A nanobody against dihydroneopterin aldolase

A proline in a surface loop marks this site on dihydroneopterin aldolase from Neomegalonema, alongside two helices and an arginine-rich tail. Structures and changes in binding are all computed here, and none is measured.

Target: MTEVQNEYTRILIRDLQISASIGVYHHEKLAFQPILVNIELTLGPDLQARPAVFVPAKMRKQDREYADVVCYASVCEQVERLARDRHTELVETLVEAIAELCLSDGRVEAVRVRVEKTAAVPRARAVGAEILRRRKRV

Starting nanobody: EVQLVESGGGQVETGGSLRLSCQASGSTDSILSMAWFRQRPGKEREFVATITILLGLTTYGSSVKGRFTISRDNAKSTVYLQMNSLKPEDTAVYYCYAILRDDDSWGQGTQVTVSS

In silico complex, binder last:
């Protein structure tokens, strides 16, 4: 448990809908299907001392200390690339890839990722997987 | 476990160029991103550049953007820092850093000295 639990920043992405290339069945390899992605990023301290990956495409350093905040639009864009530009067989594999993508930014201390297929089981509203990953720091 | 070894440091005149290399060994499949940091005399370690392994995304510190370029060779598990238009204020120990699935790893650093 961290020493200062009252001071954290979380970035939320709720219900990001993607037409994704995912699934083990032959018909799933031939067509996109809807998925719903939910991501919660917990940021660590000292953001300016960490390698930054998700930054706004056009932001000036003098615009504020918030210029170093994790850009959720960039996260969404890269998640779409993972889900569409290659085929993933298992939902668990995509969940892990998204978590690893998020953790490649050194400012991210923890990530919760949920991926749901919303059209895969007709009698279920959604089926999927969720993980929580935390960066281990010395 | 991942070990990082930097090379390519040295002395160079103002305006010159230098290329640093960082070779990773060990469990290199666990690397999510690699980065360069530097520590100037009497200063805190500061971010220079990052590249991600999966998607190849790059980001730069404001003081080096436009002058430095990070790149990678995944087959050699090596990351490079091309430093152009060097200034005396770029004098520092440059450290390679890797973010892993479970941990992180630091190199031991290489000295870059830019003379007037």
């Amino acid at each position: 448990m961290t020493e200062v639990q009252n001071e954290y920043t979380r970035i939320l992405i709720r219900d990001l809908q993607i037409s994704a290339s995912i699934g083990v069945y032959h018909h799933e390899k031939l067509a996109f299907q809807p998925i719903l992605v939910n991501i919660e990023l917990t940021l660590g301290p000292d953001l300016q001392a960490r390698p930054a990956v998700f930054v706004p495409a056009k932001m000036r350093k003098q615009d504020r200390e918030y210029a170093d905040v994790v850009c959720y639009a960039s996260v969404c864009e890269q998640v779409e690339r993972l889900a569409r530009d290659r085929h993933t067989e298992l939902v668990e594999t995509l969940v892990e890839a998204i978590a690893e993508l998020c953790l490649s930014d050194g400012r991210v201390e923890a990530v919760r990722v949920r991926v749901e297929k919303t059209a895969a089981v007709p009698r279920a509203r959604a089926v999927g997987a969720e993980i929580l990953r935390r960066r281990k720091r010395v | 476990e991942v070990q990082l070894v930097e090379s390519g440091g040295g002395q160079v005149e103002t305006g010159g160029s230098l290329r640093l290399s960082c070779q990773a060994s060990g469990s290199t499949d666990s690397i999510l991103s690699m980065a360069w940091f530097r520590q100037r005399p009497g200063k805190e370690r500061e971010f220079v550049a990052t590249i991600t392994i999966l998607l190849g995304l790059t980001t730069y510190g404001s003081s080096v953007k436009g002058r430095f370029t990070i790149s990678r060779d995944n087959a050699k598990s090596t990351v490079y820092l091309q430093m152009n238009s060097l200034k005396p204020e770029d004098t520092a120990v440059y450290y390679c850093y890797a973010i892993l699935r479970d941990d992180d790893s630091w190199g031991q650093g290489t000295q870059v000295t830019v003379s007037s």

Numbering runs sequentially along each chain, without an antibody scheme. Initially, the binder's framework residues F37 and F47 rest against target P51, while CDR1 and CDR2 reach the helices.

Round 1. As a result of T52V in CDR2 and D104E in CDR3, predicted affinity is gained. Valine keeps threonine's contacts with target V53 and S104. D104 had no steady partner, whereas the longer glutamate forms a salt bridge with target R50. Either replacement could account for the gain, and both enter the running best.

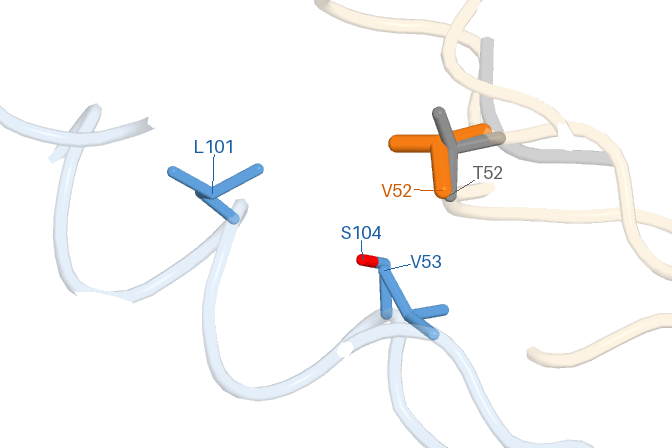
T52V beside target V53, L101 and S104, with the old side chain gray, the new one orange and target residues blue. Dashes in these pictures mark polar contacts in a single prediction; the text counts only contacts that most of the models share.

Round 2. Note on L55I in CDR2: predicted binding stays put. Isoleucine lies against target Q78 and L101 as leucine did, though binder L57 loses touch with target V53. This helical surface seems to accept either shape. The running best stands.

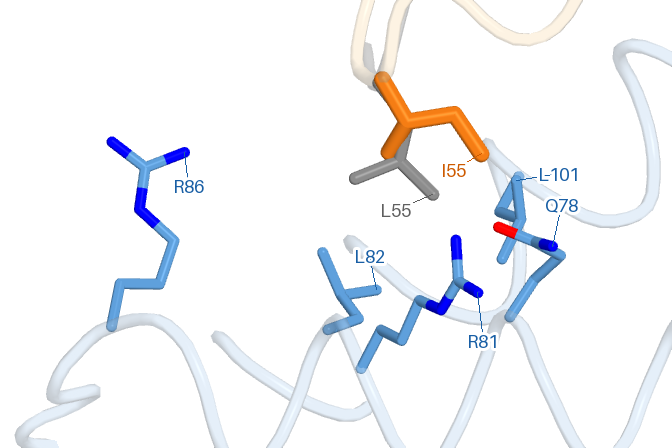
L55I among target Q78, R81, L82 and L101.

Round 3. Following S33K in CDR1 and T59I in CDR2, the complex shows severely impaired predicted binding. The old residues hydrogen-bond to the target backbone, S33 at S104 and T59 at A52. The variant has no reliable placement, so crowding by lysine or loss of the hydroxyls is only a guess. Neither replacement is kept.

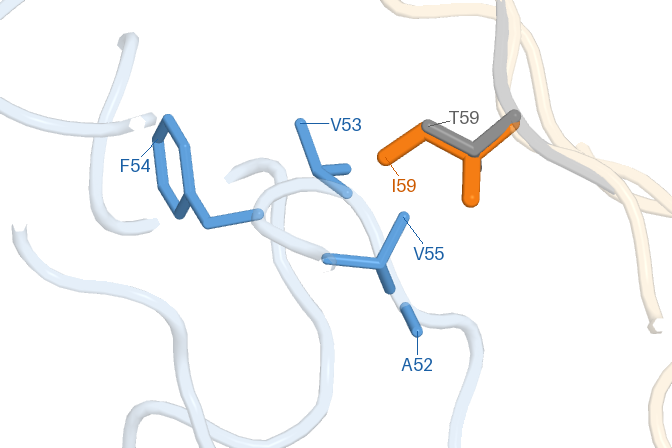
T59I laid onto the earlier pose, near target A52, V53 and V55.

Round 4. The variant with L55Q in CDR2 and I99Y, L100Q and D102Y in CDR3 probably binds far worse, by prediction. L55 rested on target Q78 and L101, I99 on P51 and D102 on K136, while L100 grazed R135. Added polarity or bulk may disturb these contacts, but no dependable complex emerges to show which. All are dropped.

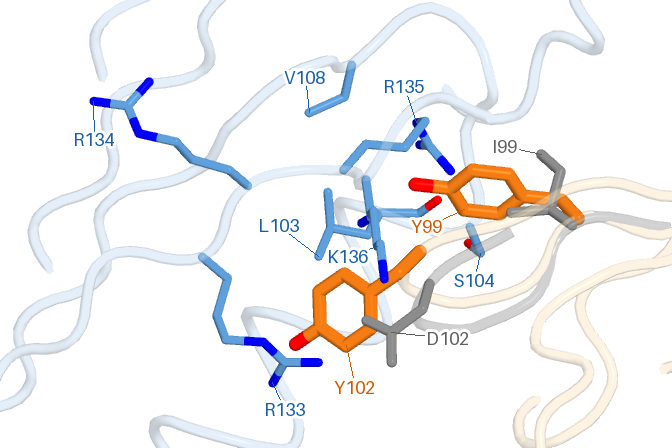
I99Y and D102Y laid onto the earlier pose, near target S104, R135 and K136.

Round 5. In models of the complex, the variant with L32I in CDR1, T59S in CDR2, and D102H and D103N in CDR3 binds far less favorably than the running best. L32 covered target E100, L103 and S104, and T59 met the loop at A52. Losing two acids near the basic tail could hurt, but the variant's position is too uncertain to assign a cause. It is discarded.

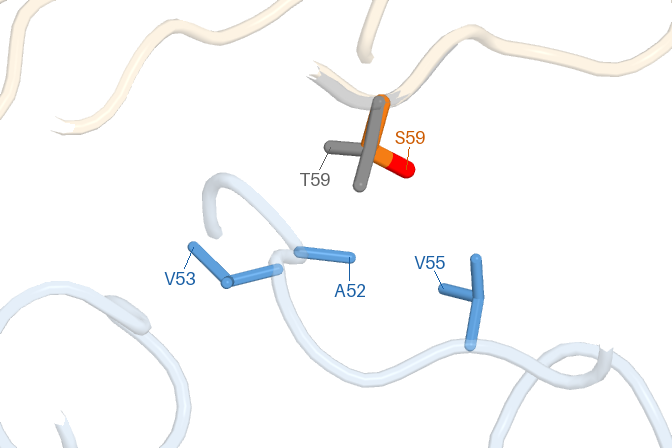
T59S laid onto the earlier pose, near target A52, V53 and V55.

Round 6. The predicted verdict on L54I, L55I and L57R in CDR2, with I99L in CDR3, is improved binding. I54 adds target L101 to its contacts, and I55 adds L82. R57 forms a salt bridge with target E77 but sits near the positive R81. Position 99 moves from target P51 to S104 and R135. The backbones of binder L100 and R101 now hydrogen-bond to target R135, and D102 bonds to the backbone of K136. These gains may outweigh the loss of binder A35's contact with P51 and R101's salt bridge to target E100. All four replacements carry forward, with credit unassigned.

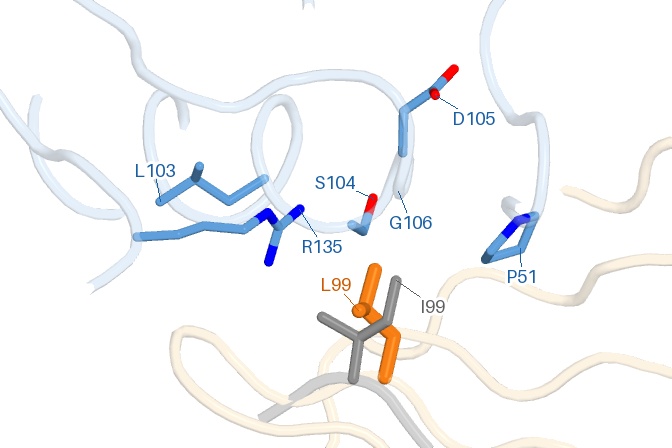
I99L among target P51, S104 and R135.

Round 7. As a result of R101Q in CDR3, much predicted affinity is lost. Arginine lay against target L103 and bonded through its backbone to R135, while glutamine holds no steady contact. The binder shifts, parting I55 from target L82 and breaking D102's bond to K136. Despite the nearby charge of target R133, arginine apparently helps seat the loop, and it stays.

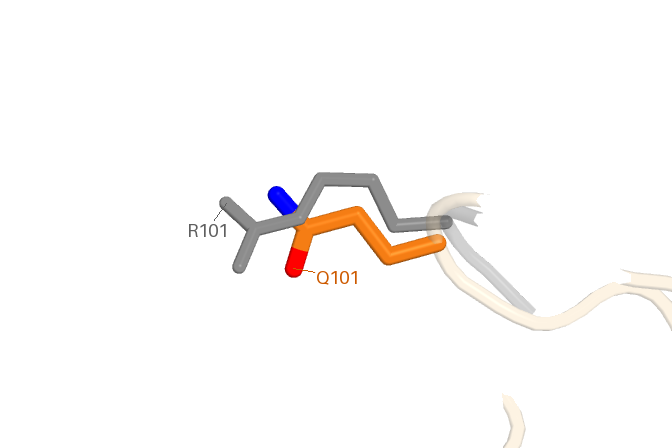
R101Q with the old binder laid onto the new pose, and no target residue close enough to draw.

Round 8. Note on L32T in CDR1 and L99Q in CDR3: predicted binding goes down sharply. The leucines flanked target S104, with L32 also covering E100 and L103, and L99 reaching R135. Polar substitutes plausibly weaken this packing, though no trustworthy model shows their contacts. Both leucines remain.

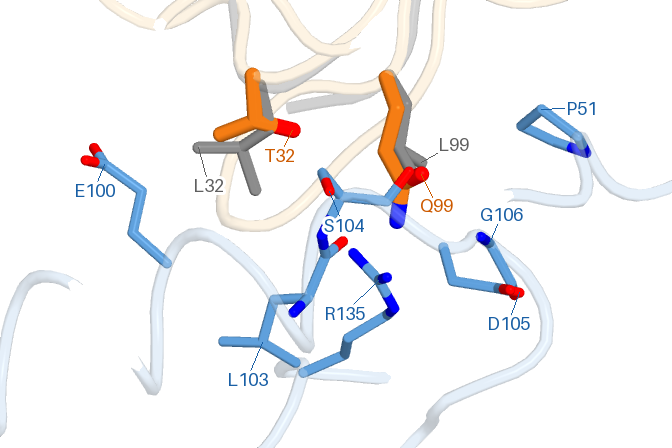
L32T and L99Q laid onto the earlier pose, around target L103, S104 and R135.

Round 9. Following L99I and L100T in CDR3, modelled binding is greatly impaired. The binder shifts, I99 touches target P51 in place of S104 and R135, and positions 100 to 102 lose their hydrogen bonds to the tail. Both new side chains branch close to the backbone, which may alter the loop's shape. Neither is kept.

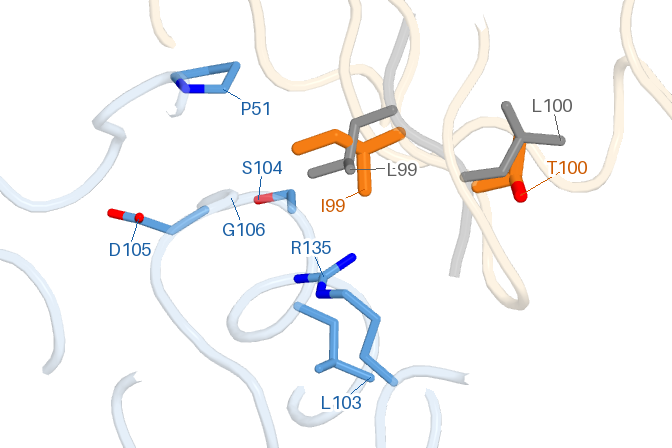
L99I and L100T near target P51, S104 and R135.

Round 10. The variant with S33I in CDR1, R57S in CDR2, and L99I and L100G in CDR3 is expected to bind far worse. It removes the hydroxyl beside target S104 and the salt bridge to E77, and puts flexible glycine where the backbone bonded to R135. With no credible binding geometry, these effects cannot be separated. The running best stands.

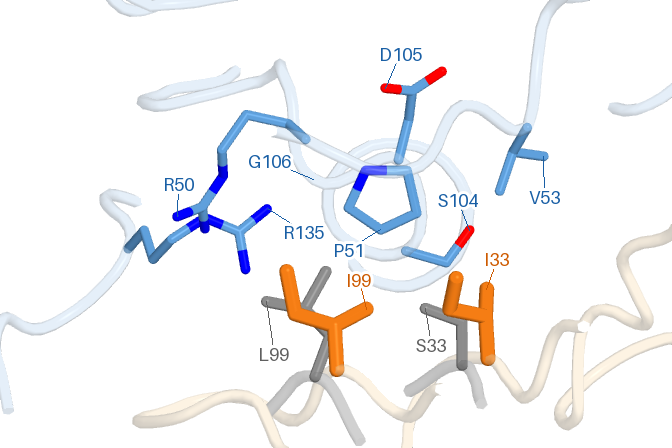
S33I and L99I near target P51, V53 and S104.

Round 11. In models of the complex, the D102W variant binds far less favorably than the running best. This CDR3 aspartate touched target K136 and bonded to its backbone. Tryptophan instead lies against target E96 and makes a backbone bond to E100. The binder moves, pulling F37 off target A49 and R50, and I55 off L82. A small acid probably suits the basic tail better than a bulky ring, and D102 stays.

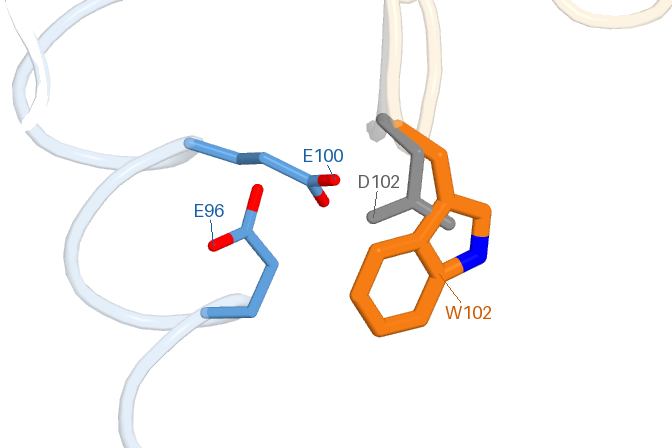
D102W near target E96 and E100, with the old binder laid onto the new pose.

Round 12. The predicted verdict on R57S in CDR2 is improved binding. Serine gives up the salt bridge to target E77 but hydrogen-bonds to Q78, and binder T59 gains contact with target A52. Removing a positive charge beside target R81 likely helps too. S57 joins the running best, so its company in round 10 probably caused that decline.

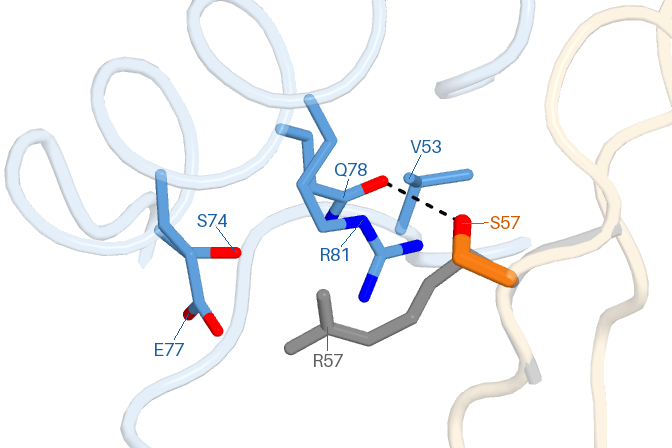
R57S beside target E77, Q78 and R81.

Round 13. As a result of L99F in CDR3, predicted affinity falls steeply. Phenylalanine keeps target S104 and R135 but exchanges P51 for L103. The binder shifts, so L32 leaves target L103, and S33 and V52 lose their packing against S104. The ring seems too large for this shared space, and leucine stays.

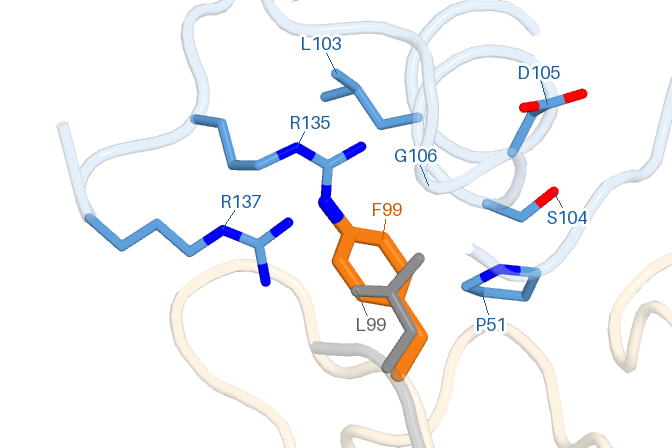
L99F among target P51, L103, S104 and R135.

Round 14. Note on V52L in CDR2 with L99F in CDR3: computed binding drops heavily. Both old side chains touched target S104, and both new ones are larger. No convincing complex emerges, and since L99F alone is predicted to be costly, V52L cannot be judged. Both are dropped.

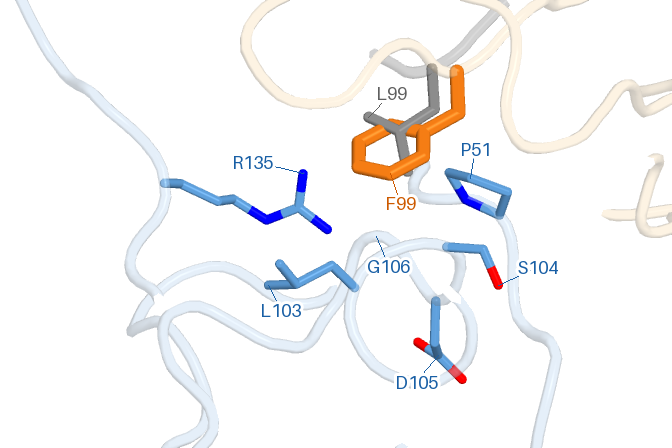
L99F near target P51, S104 and R135.

Round 15. Following I55L in CDR2, the complex shows essentially unchanged predicted binding. Leucine keeps target Q78, R81 and L82 while losing L101. As in round 2, the two isomers appear interchangeable, and I55 remains.

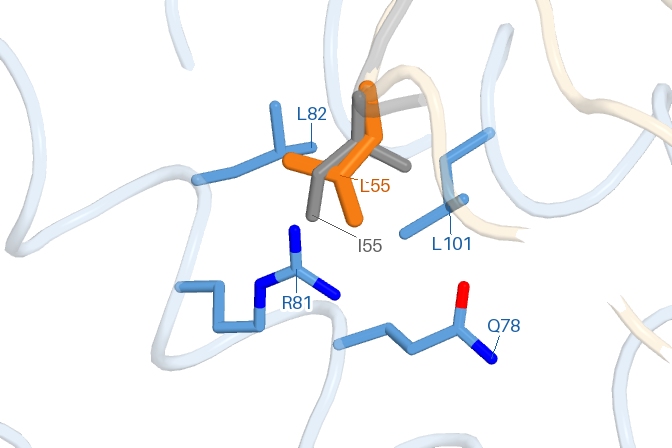
I55L among target Q78, R81, L82 and L101.

Round 16. The variant with L32K in CDR1, I54V in CDR2, and L100K and R101T in CDR3 probably binds far worse, by prediction. K32 gains a salt bridge to target E100 but leaves L103. The shorter V54 loses target A97 and only grazes L82 and L101. Backbone bonds to target R135 survive, but those from position 101 to R134 and from D102 to K136 disappear. One new charge pair seemingly cannot offset these losses, and the variant is discarded.

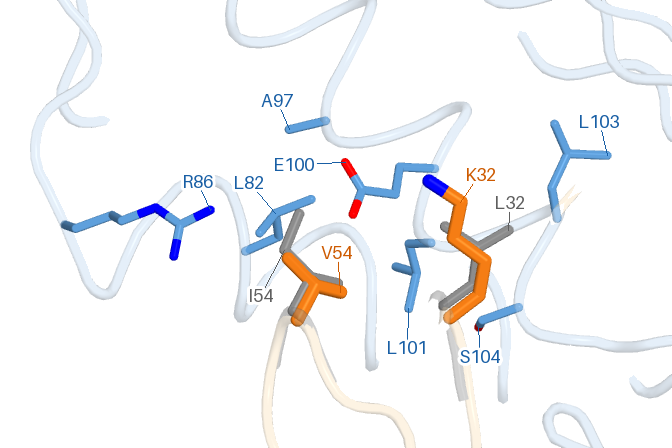
L32K and I54V near target L82, A97, E100 and L103.

The best design comes from round 12 and is predicted to bind far better than the start, with a confidently modelled interface. It carries T52V, L54I, L55I, L57S, I99L and D104E.

Final nanobody: EVQLVESGGGQVETGGSLRLSCQASGSTDSILSMAWFRQRPGKEREFVATIVIIIGSTTYGSSVKGRFTISRDNAKSTVYLQMNSLKPEDTAVYYCYALLRDDESWGQGTQVTVSS

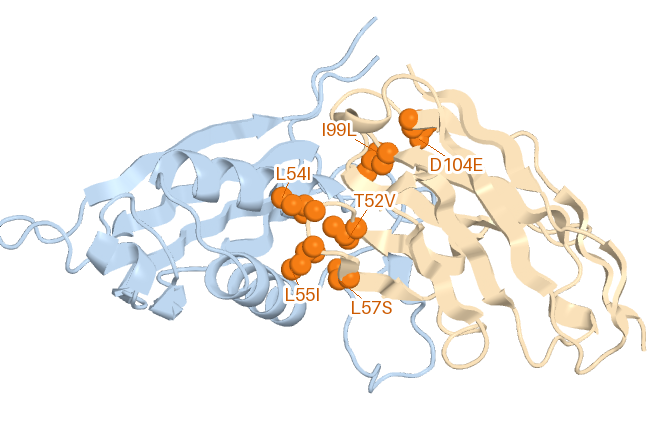
The final complex, with the target pale blue, the binder pale orange and side chains that differ from the start as orange spheres.

The predictions favor a binder that covers target P51 with the aromatic F37, F47 and Y97, and surrounds target S104 with L32, a small hydroxyl at 33, V52 and L99. Against target L82 and L101, they favor aliphatic side chains: isoleucine at 54, and isoleucine or leucine at 55. Serine suits 57 beside target Q78, and T59 holds the loop around target A52. In CDR3, the favored design bonds L100, R101 and D102 to the target's tail and pairs E104 with target R50. The clearest things to avoid, each tested alone, are phenylalanine at 99, glutamine at 101, tryptophan at 102 and, less severely, arginine at 57. Polar replacements for the packing leucines also fare poorly in the models, though only combinations support that warning.